# A minibinder interface on bacterial dihydrofolate reductase

The surface of bacterial dihydrofolate reductase covered by this 63-residue minibinder combined hydrophobic helix side chains, neighboring loops and several basic residues. All structures and binding effects described here were computed, and none was measured.

Target sequence: MKTSIVGFAKNMVIGKNQDMPWGHGLKDDLRHFKELTTGQAIIMGSKTYESLGRPLPNRQNIVISRTPSVIEGVTVVDSLDKAYAAVEPGRETFVIGGGQIYKLAMDTIDRIIATEVEGEYGGDVFFPPIDPSVWREVSREHHDADERNTHAFDFVTYERI

Starting binder sequence: FPPLSPYEIFFLISENPEDDVATTRELRELLSMLKDTGKVSKSKTYDELAKEFKENGYTVIEN

This is the structural model for those sequences.
């Protein structure tokens, strides 16, 4: 199973120059990410890894980089196909970004697990269109803004038809 | 993934089952890592980091 896990607003924006378009107040989204990816494999671009600063524990960390490097606790590869081949048996695969990696993965993933944040925001990085002739929404769970979440959002799962 | 705040990085790396709780030891270890990776100034103090955590809803427990 190969899944892109992503948060985007109604206008598909995922990033605004070094920040989240809606800010940092979605604690239950971060918990959702941690719960889904723990024990699995995560695939990310080098800029996303730099943003984390270290490998995430209790997961197989795979970084796609054009530059050869050795990072303790990280499998570094130079293509998405090699990233998929490096996933250890018994682990699900989660593509976690950034925008270029989401775009590269769009034709290879089986599932999208999206956090759809209410509202439209300015930004410069976008998730690819989720074409309804290719992708079927299979579940949607609404969450209101509350003391843990500054914005309302839905957890949505899409599967390839 | 957009760039994460120190609290978000902490949550992702923490094995603590309780949300919004950090120990002084954990915050000192986080501060050291953030300095070593260039995410914060080498002059950033523990007191500054702990204040930011408390302002973001964390309970800081001595250990």
């Amino acid at each position: 199973m190969k899944t892109s896990i992503v948060g985007f607003a109604k206008n598909m924006v995922i990033g605004k120059n070094q920040d989240m378009p809606w800010g940092h107040g979605l604690k239950d989204d971060l918990r959702h990410f941690k719960e889904l990816t723990t024990g699995q494999a995560i695939i990310m671009g080098s800029k996303t890894y730099e943003s984390l600063g270290r490998p995430l524990p209790n997961r197989q960390n795979i970084v796609i980089s054009r530059t050869p490097s050795v990072i303790e606790g990280v499998t570094v590869v130079d293509s998405l196909d090699k990233a998929y081949a490096a996933v250890e048996p018994g682990r699900e695969t989660f593509v976690i970004g950034g925008g270029q990696i989401y775009k590269l993965a769009m034709d290879t993933i089986d599932r999208i697990i999206a956090t759809e944040v209410e509202g439209e925001y300015g930004g410069d990085v976008f998730f690819p269109p989720i074409d309804p002739s290719v992708w079927r929404e299979v579940s949607r769970e609404h969450h209101d803004a509350d003391e843990r979440n500054t914005h309302a959002f839905d957890f949505v799962t899409y599967e390839r038809i | 993934f957009p760039p994460l705040s120190p609290y978000e990085i902490f949550f992702l790396i923490s094995e603590n089952p309780e949300d919004d709780v950090a120990t002084t030891r954990e915050l000192r270890e986080l501060l050291s890592m953030l300095k070593d990776t260039g995410k914060v100034s080498k002059s950033k103090t523990y007191d500054e980091l702990a204040k930011e955590f408390k302002e973001n809803g964390y309970t800081v427990i001595e250990n």

Initially, binder F1 lay against target F33, T48 and L52, while F11, L12 and I13 on the binder's first helix spanned the surface from target L30 to P57. Below, residues belong to the binder unless assigned to the target.

## The N-terminal loop and first helix

F1E, F11Y and L12T were predicted to render the binder far less potent than the starting design. The variant could not be placed reliably, and the edits were dropped. Putting a carboxylate and a small polar side chain where F1 and L12 had met target F33 plausibly cost hydrophobic packing.

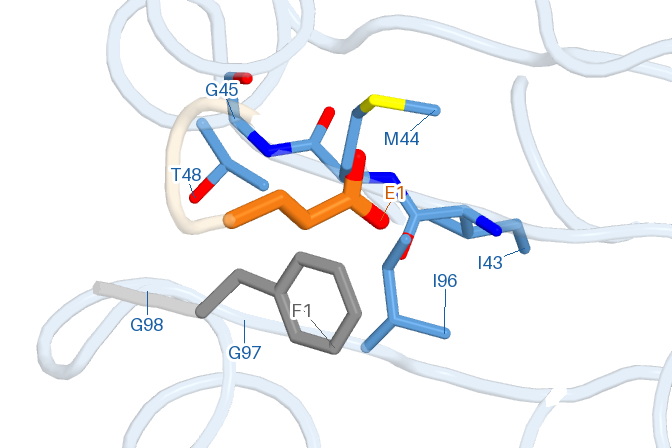
F1E, laid onto the earlier pose near target T48 and I96, with the old side chain gray, the new one orange and target residues blue. Only one of the repeated predictions is pictured each time, with dashes for its possible hydrogen bonds; only those that persist from model to model count as bonds in the text.

Relative to the starting design, P3V and D19P seemed to favor complex formation in the model. V3 kept proline's packing against target Q18 and added a backbone hydrogen bond to it, consistent with valine having the amide hydrogen that proline lacks. P19 gave up a salt bridge to target R31, but E18 formed one instead. Both edits were carried forward.

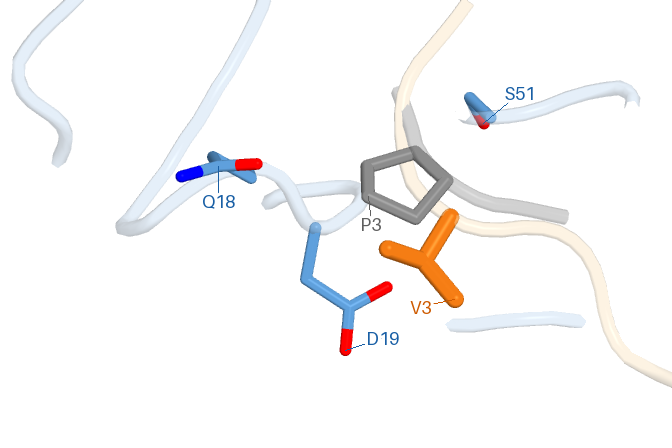
P3V beside target Q18, D19 and S51.

The model indicated that F11V and I13L weakened the interface compared with the best design so far. F11 had spread across target L30, R31 and K34, whereas valine packed against only L30 of the three, suggesting that the ring's reach mattered. L13 merely grazed target R54, and the L12 backbone lost its hydrogen bond to target R59. Neither edit was kept.

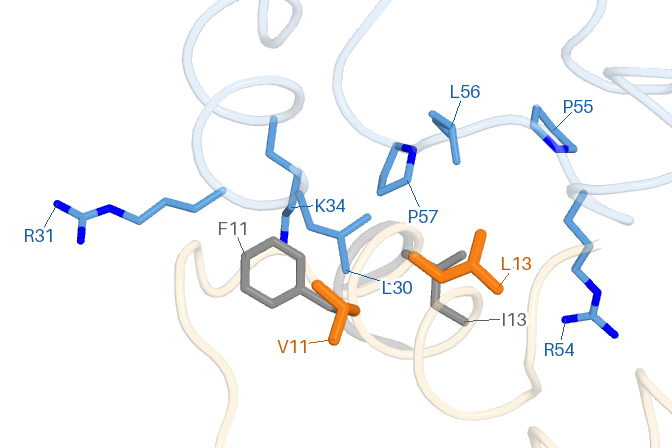
F11V and I13L with target L30, R31, K34 and R54.

I13D and M33F were expected to make the binder much less potent, and were discarded. Previously, I13 had rested against target R54, which M33 brushed. No dependable pose emerged, so contacts could not explain the result, although aspartate may have been a poor substitute for nonpolar packing even beside an arginine.

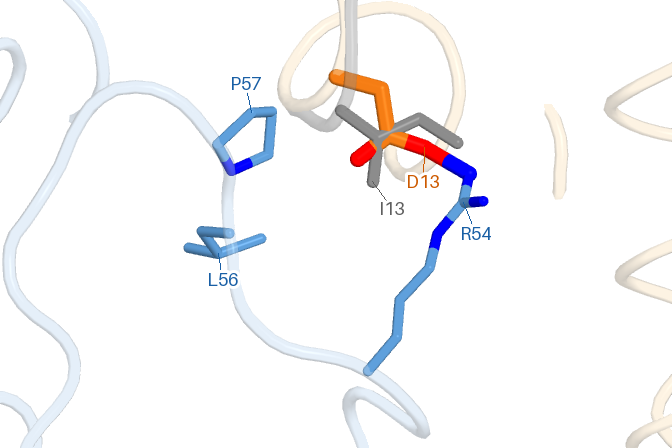
I13D with target R54, L56 and P57.

Relative to the best design so far, F1M, S5A and D20E were predicted to favor complex formation strongly. D20 had lacked a stable partner, but E20, one methylene longer, formed salt bridges with target K27, R31 and R148. M1 kept the packing against target F33, lost that against target L52 and shared a backbone hydrogen bond with target I96. A5, like serine, only skimmed target H24. The salt bridges offered a likely explanation, although no edit was isolated. All three were retained.

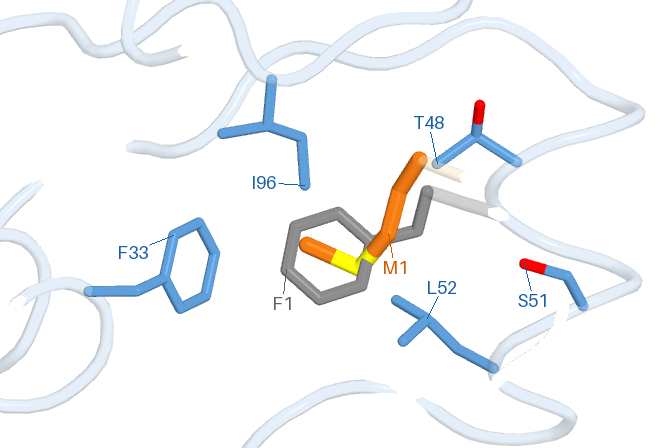
F1M among target F33, T48, L52 and I96.

## The first helix and its flanking loops

According to the model, F11V, I13L and E15D weakened the interface. Valine again lost packing against target R31 and K34, while D15 kept a hydrogen bond to target N58 but no longer lay against target P57. The links from L12 to target R59 and from E20 to target K27 also disappeared. Shorter side chains probably covered this surface less well, and the variant was set aside.

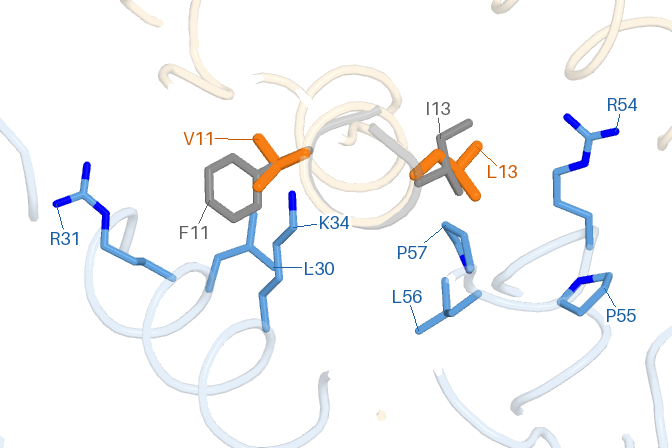
F11V and I13L near target L30, R31, K34, R54 and P57.

L4Y and L12D were computed to render the binder far less potent, and were rejected. The variant had no credible pose. L4 had made only glancing contacts, whereas L12 had nestled among target L30, F33 and L56, so a charge in that nonpolar patch was the likelier cause.

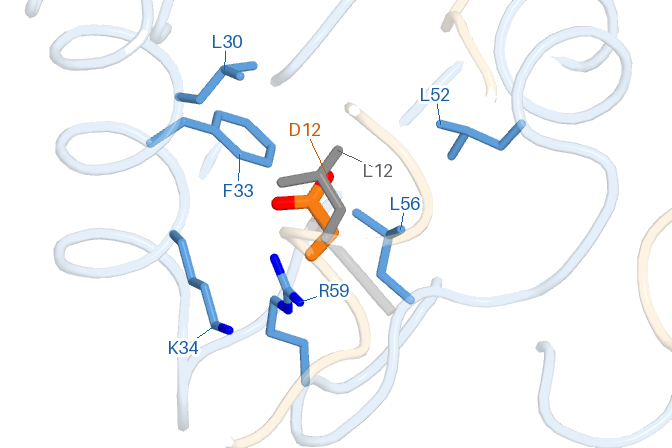
L12D with target L30, F33, L56 and R59.

V3K and E15D seemed to leave predicted complex formation about unchanged. K3 preserved the backbone hydrogen bond to target Q18, and D15 the hydrogen bond to target N58. Packing against target Q18 and P57 was lost, apparently at little net cost. The best design so far stayed in place.

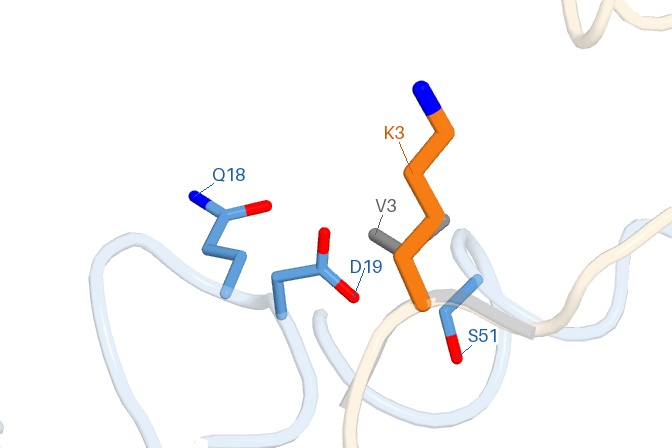
V3K beside target Q18, D19 and S51.

The model suggested that M1L, S14G and P19G greatly weakened the interface. L1 still met target F33 but lacked the hydrogen bond to target I96, and G14 lost serine's backbone bond to target K34. Contacts with target R54, P57 and R59 also lapsed, despite new hydrogen bonds to target S51. Two glycines may have loosened the loop after the first helix. The edits were dropped.

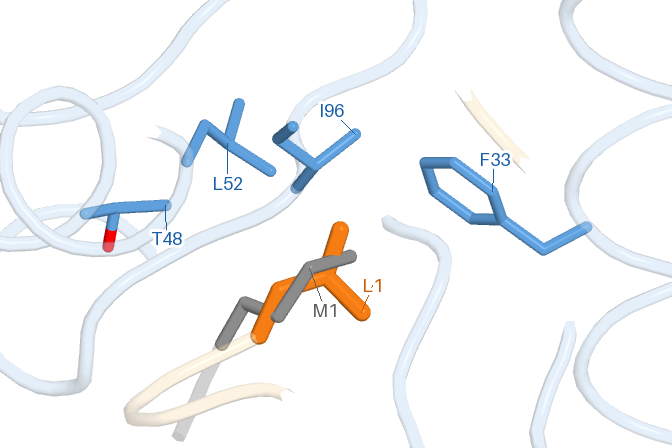
M1L among target F33, T48, L52 and I96.

## The second helix and N-terminal loop

I9L and M33F were predicted to leave the binder about as potent as the best design so far. L9 remained peripheral, like isoleucine, and the broad ring of binder F33 extended methionine's contact with target R54 to target G53. Loss of the salt bridge between E20 and target R31 may have offset this. The variant was not adopted.

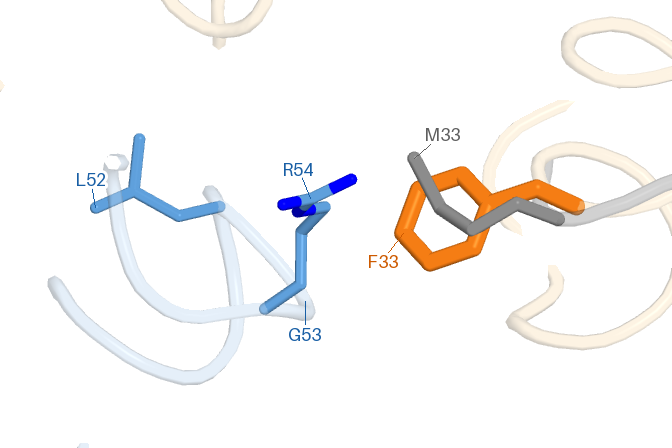
M33F beside target L52, G53 and R54.

Relative to the best design so far, V3K, I13L and M33F appeared to favor modelled complex formation. K3 held the backbone bond to target Q18, L13 stayed against target R54, and binder F33 again added target G53, this time with the E20 salt bridges intact. Several contacts were lost, including those of L12 with target L56 and R59, so the gain was only partly explained. All three edits were carried forward. Tolerance of I13L here pointed to F11V as the likelier liability in their earlier pairings.

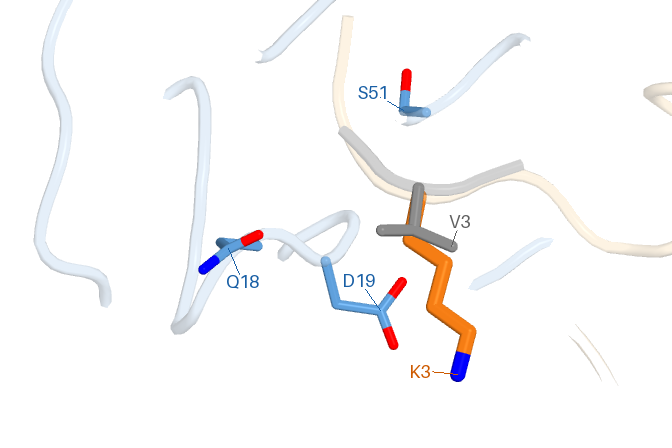
V3K with target Q18, D19 and S51.

In the model, P2L and I9Y weakened the interface severely. L2 covered target D19 and M20 as proline had, and Y9 gained packing against target L52 and a hydrogen bond to the backbone of target S51. However, E20 lost all its salt bridges, perhaps because the larger side chains shifted the binder. Neither edit was kept.

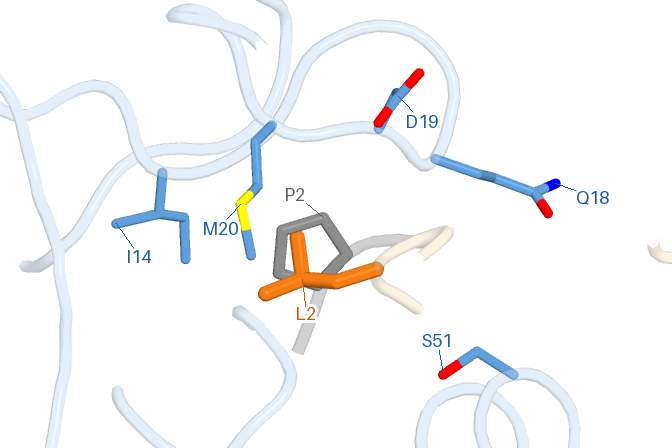
P2L near target Q18, D19 and M20.

## The acidic loop and surrounding contacts

A5E, F11Y and E15L were expected to render the binder much less potent. E5 made closer contact with target H24, Y11 reproduced the contacts of phenylalanine, and L15 remained against target P57. E20, however, parted from target K27 and R31, a loss that a new salt bridge from E18 to target R31 apparently did not repay. The variant was discarded.

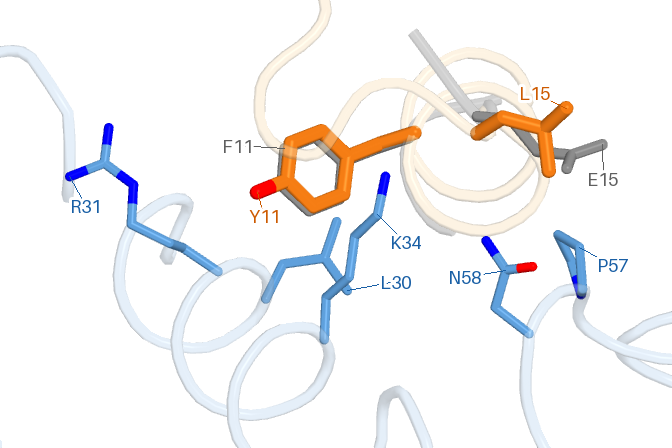
F11Y and E15L with target L30, R31, K34 and P57.

Compared with the best design so far, E15D, P19D and A22P were predicted to disfavor complex formation. D15 added a hydrogen bond to target N58, and D19 replaced proline's faint contacts with salt bridges to target R31 and K34. Position 22 stayed off the interface. These gains may have been outweighed by the loss of the E20 bridge to target K27, or by proline straining the strand. The edits were not retained.

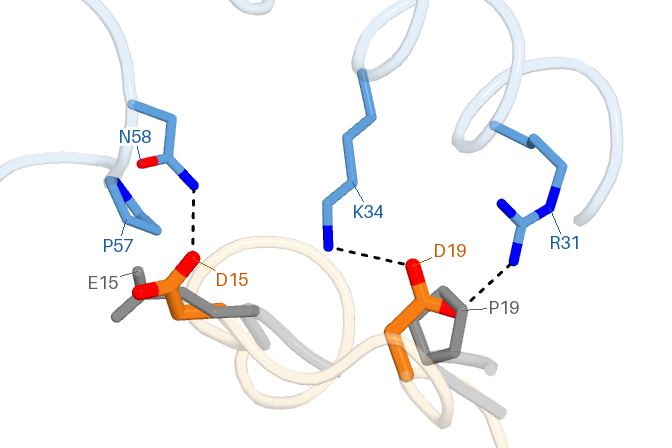
E15D and P19D with target R31, K34, P57 and N58.

The model indicated that M1L and F33L weakened the interface. L1 kept contact with target F33, added target L52 and exchanged the backbone hydrogen bond that M1 by then made with target T48 for one with target I96. L33 still reached target R54 but no longer target G53. Either leucine's branching at position 1 or the missing ring at position 33 could have been responsible. Both edits were dropped.

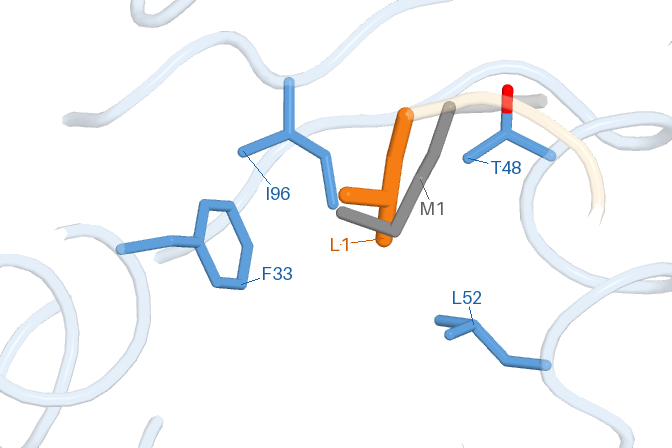
M1L near target F33, T48, L52 and I96.

K3W, E20Q and F33M were computed to make the binder far less potent, and were rejected. Neutral Q20 found no lasting partner where glutamate had bridged target K27, R31 and R148, suggesting that length without charge was insufficient. W3 leaned against target Q18 and S51 but lost the backbone hydrogen bond, while M33 retained the ring's contacts with target G53 and R54.

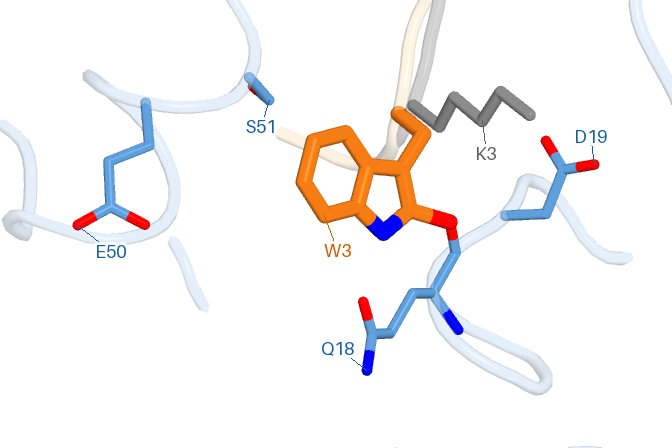
K3W beside target Q18, D19, E50 and S51.

## The interface as a whole

The best design overall carried F1M, P3K, S5A, I13L, D19P, D20E and M33F. Its interface was modelled with confidence, and it was predicted to bind far better than the starting design.

Final binder sequence: MPKLAPYEIFFLLSENPEPEVATTRELRELLSFLKDTGKVSKSKTYDELAKEFKENGYTVIEN

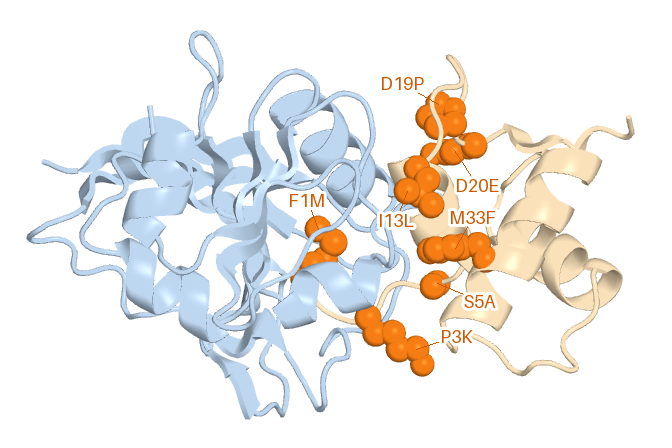
The final complex, with the target pale blue, the binder pale orange and side chains that differ from the start as orange spheres.

The predictions favored a hydrophobic center: methionine at position 1 against target F33, phenylalanine at 11 across target L30, R31 and K34, and leucine at 12 against target L30 and F33. Beside it, they favored an aliphatic residue at 13 and phenylalanine at 33, both against target R54. The preferred polar anchors were a backbone hydrogen bond from position 3 to target Q18, which valine and lysine both supported, and glutamate at 20 reaching target K27, R31 and R148.

Because edits came in groups, these assignments remained inferences. On that basis, the predictions argued against acidic residues at 1, 12 or 13, leucine at 1, valine at 11 and glycines in the loop after the first helix, and against adding local contacts at the expense of the E20 salt bridges.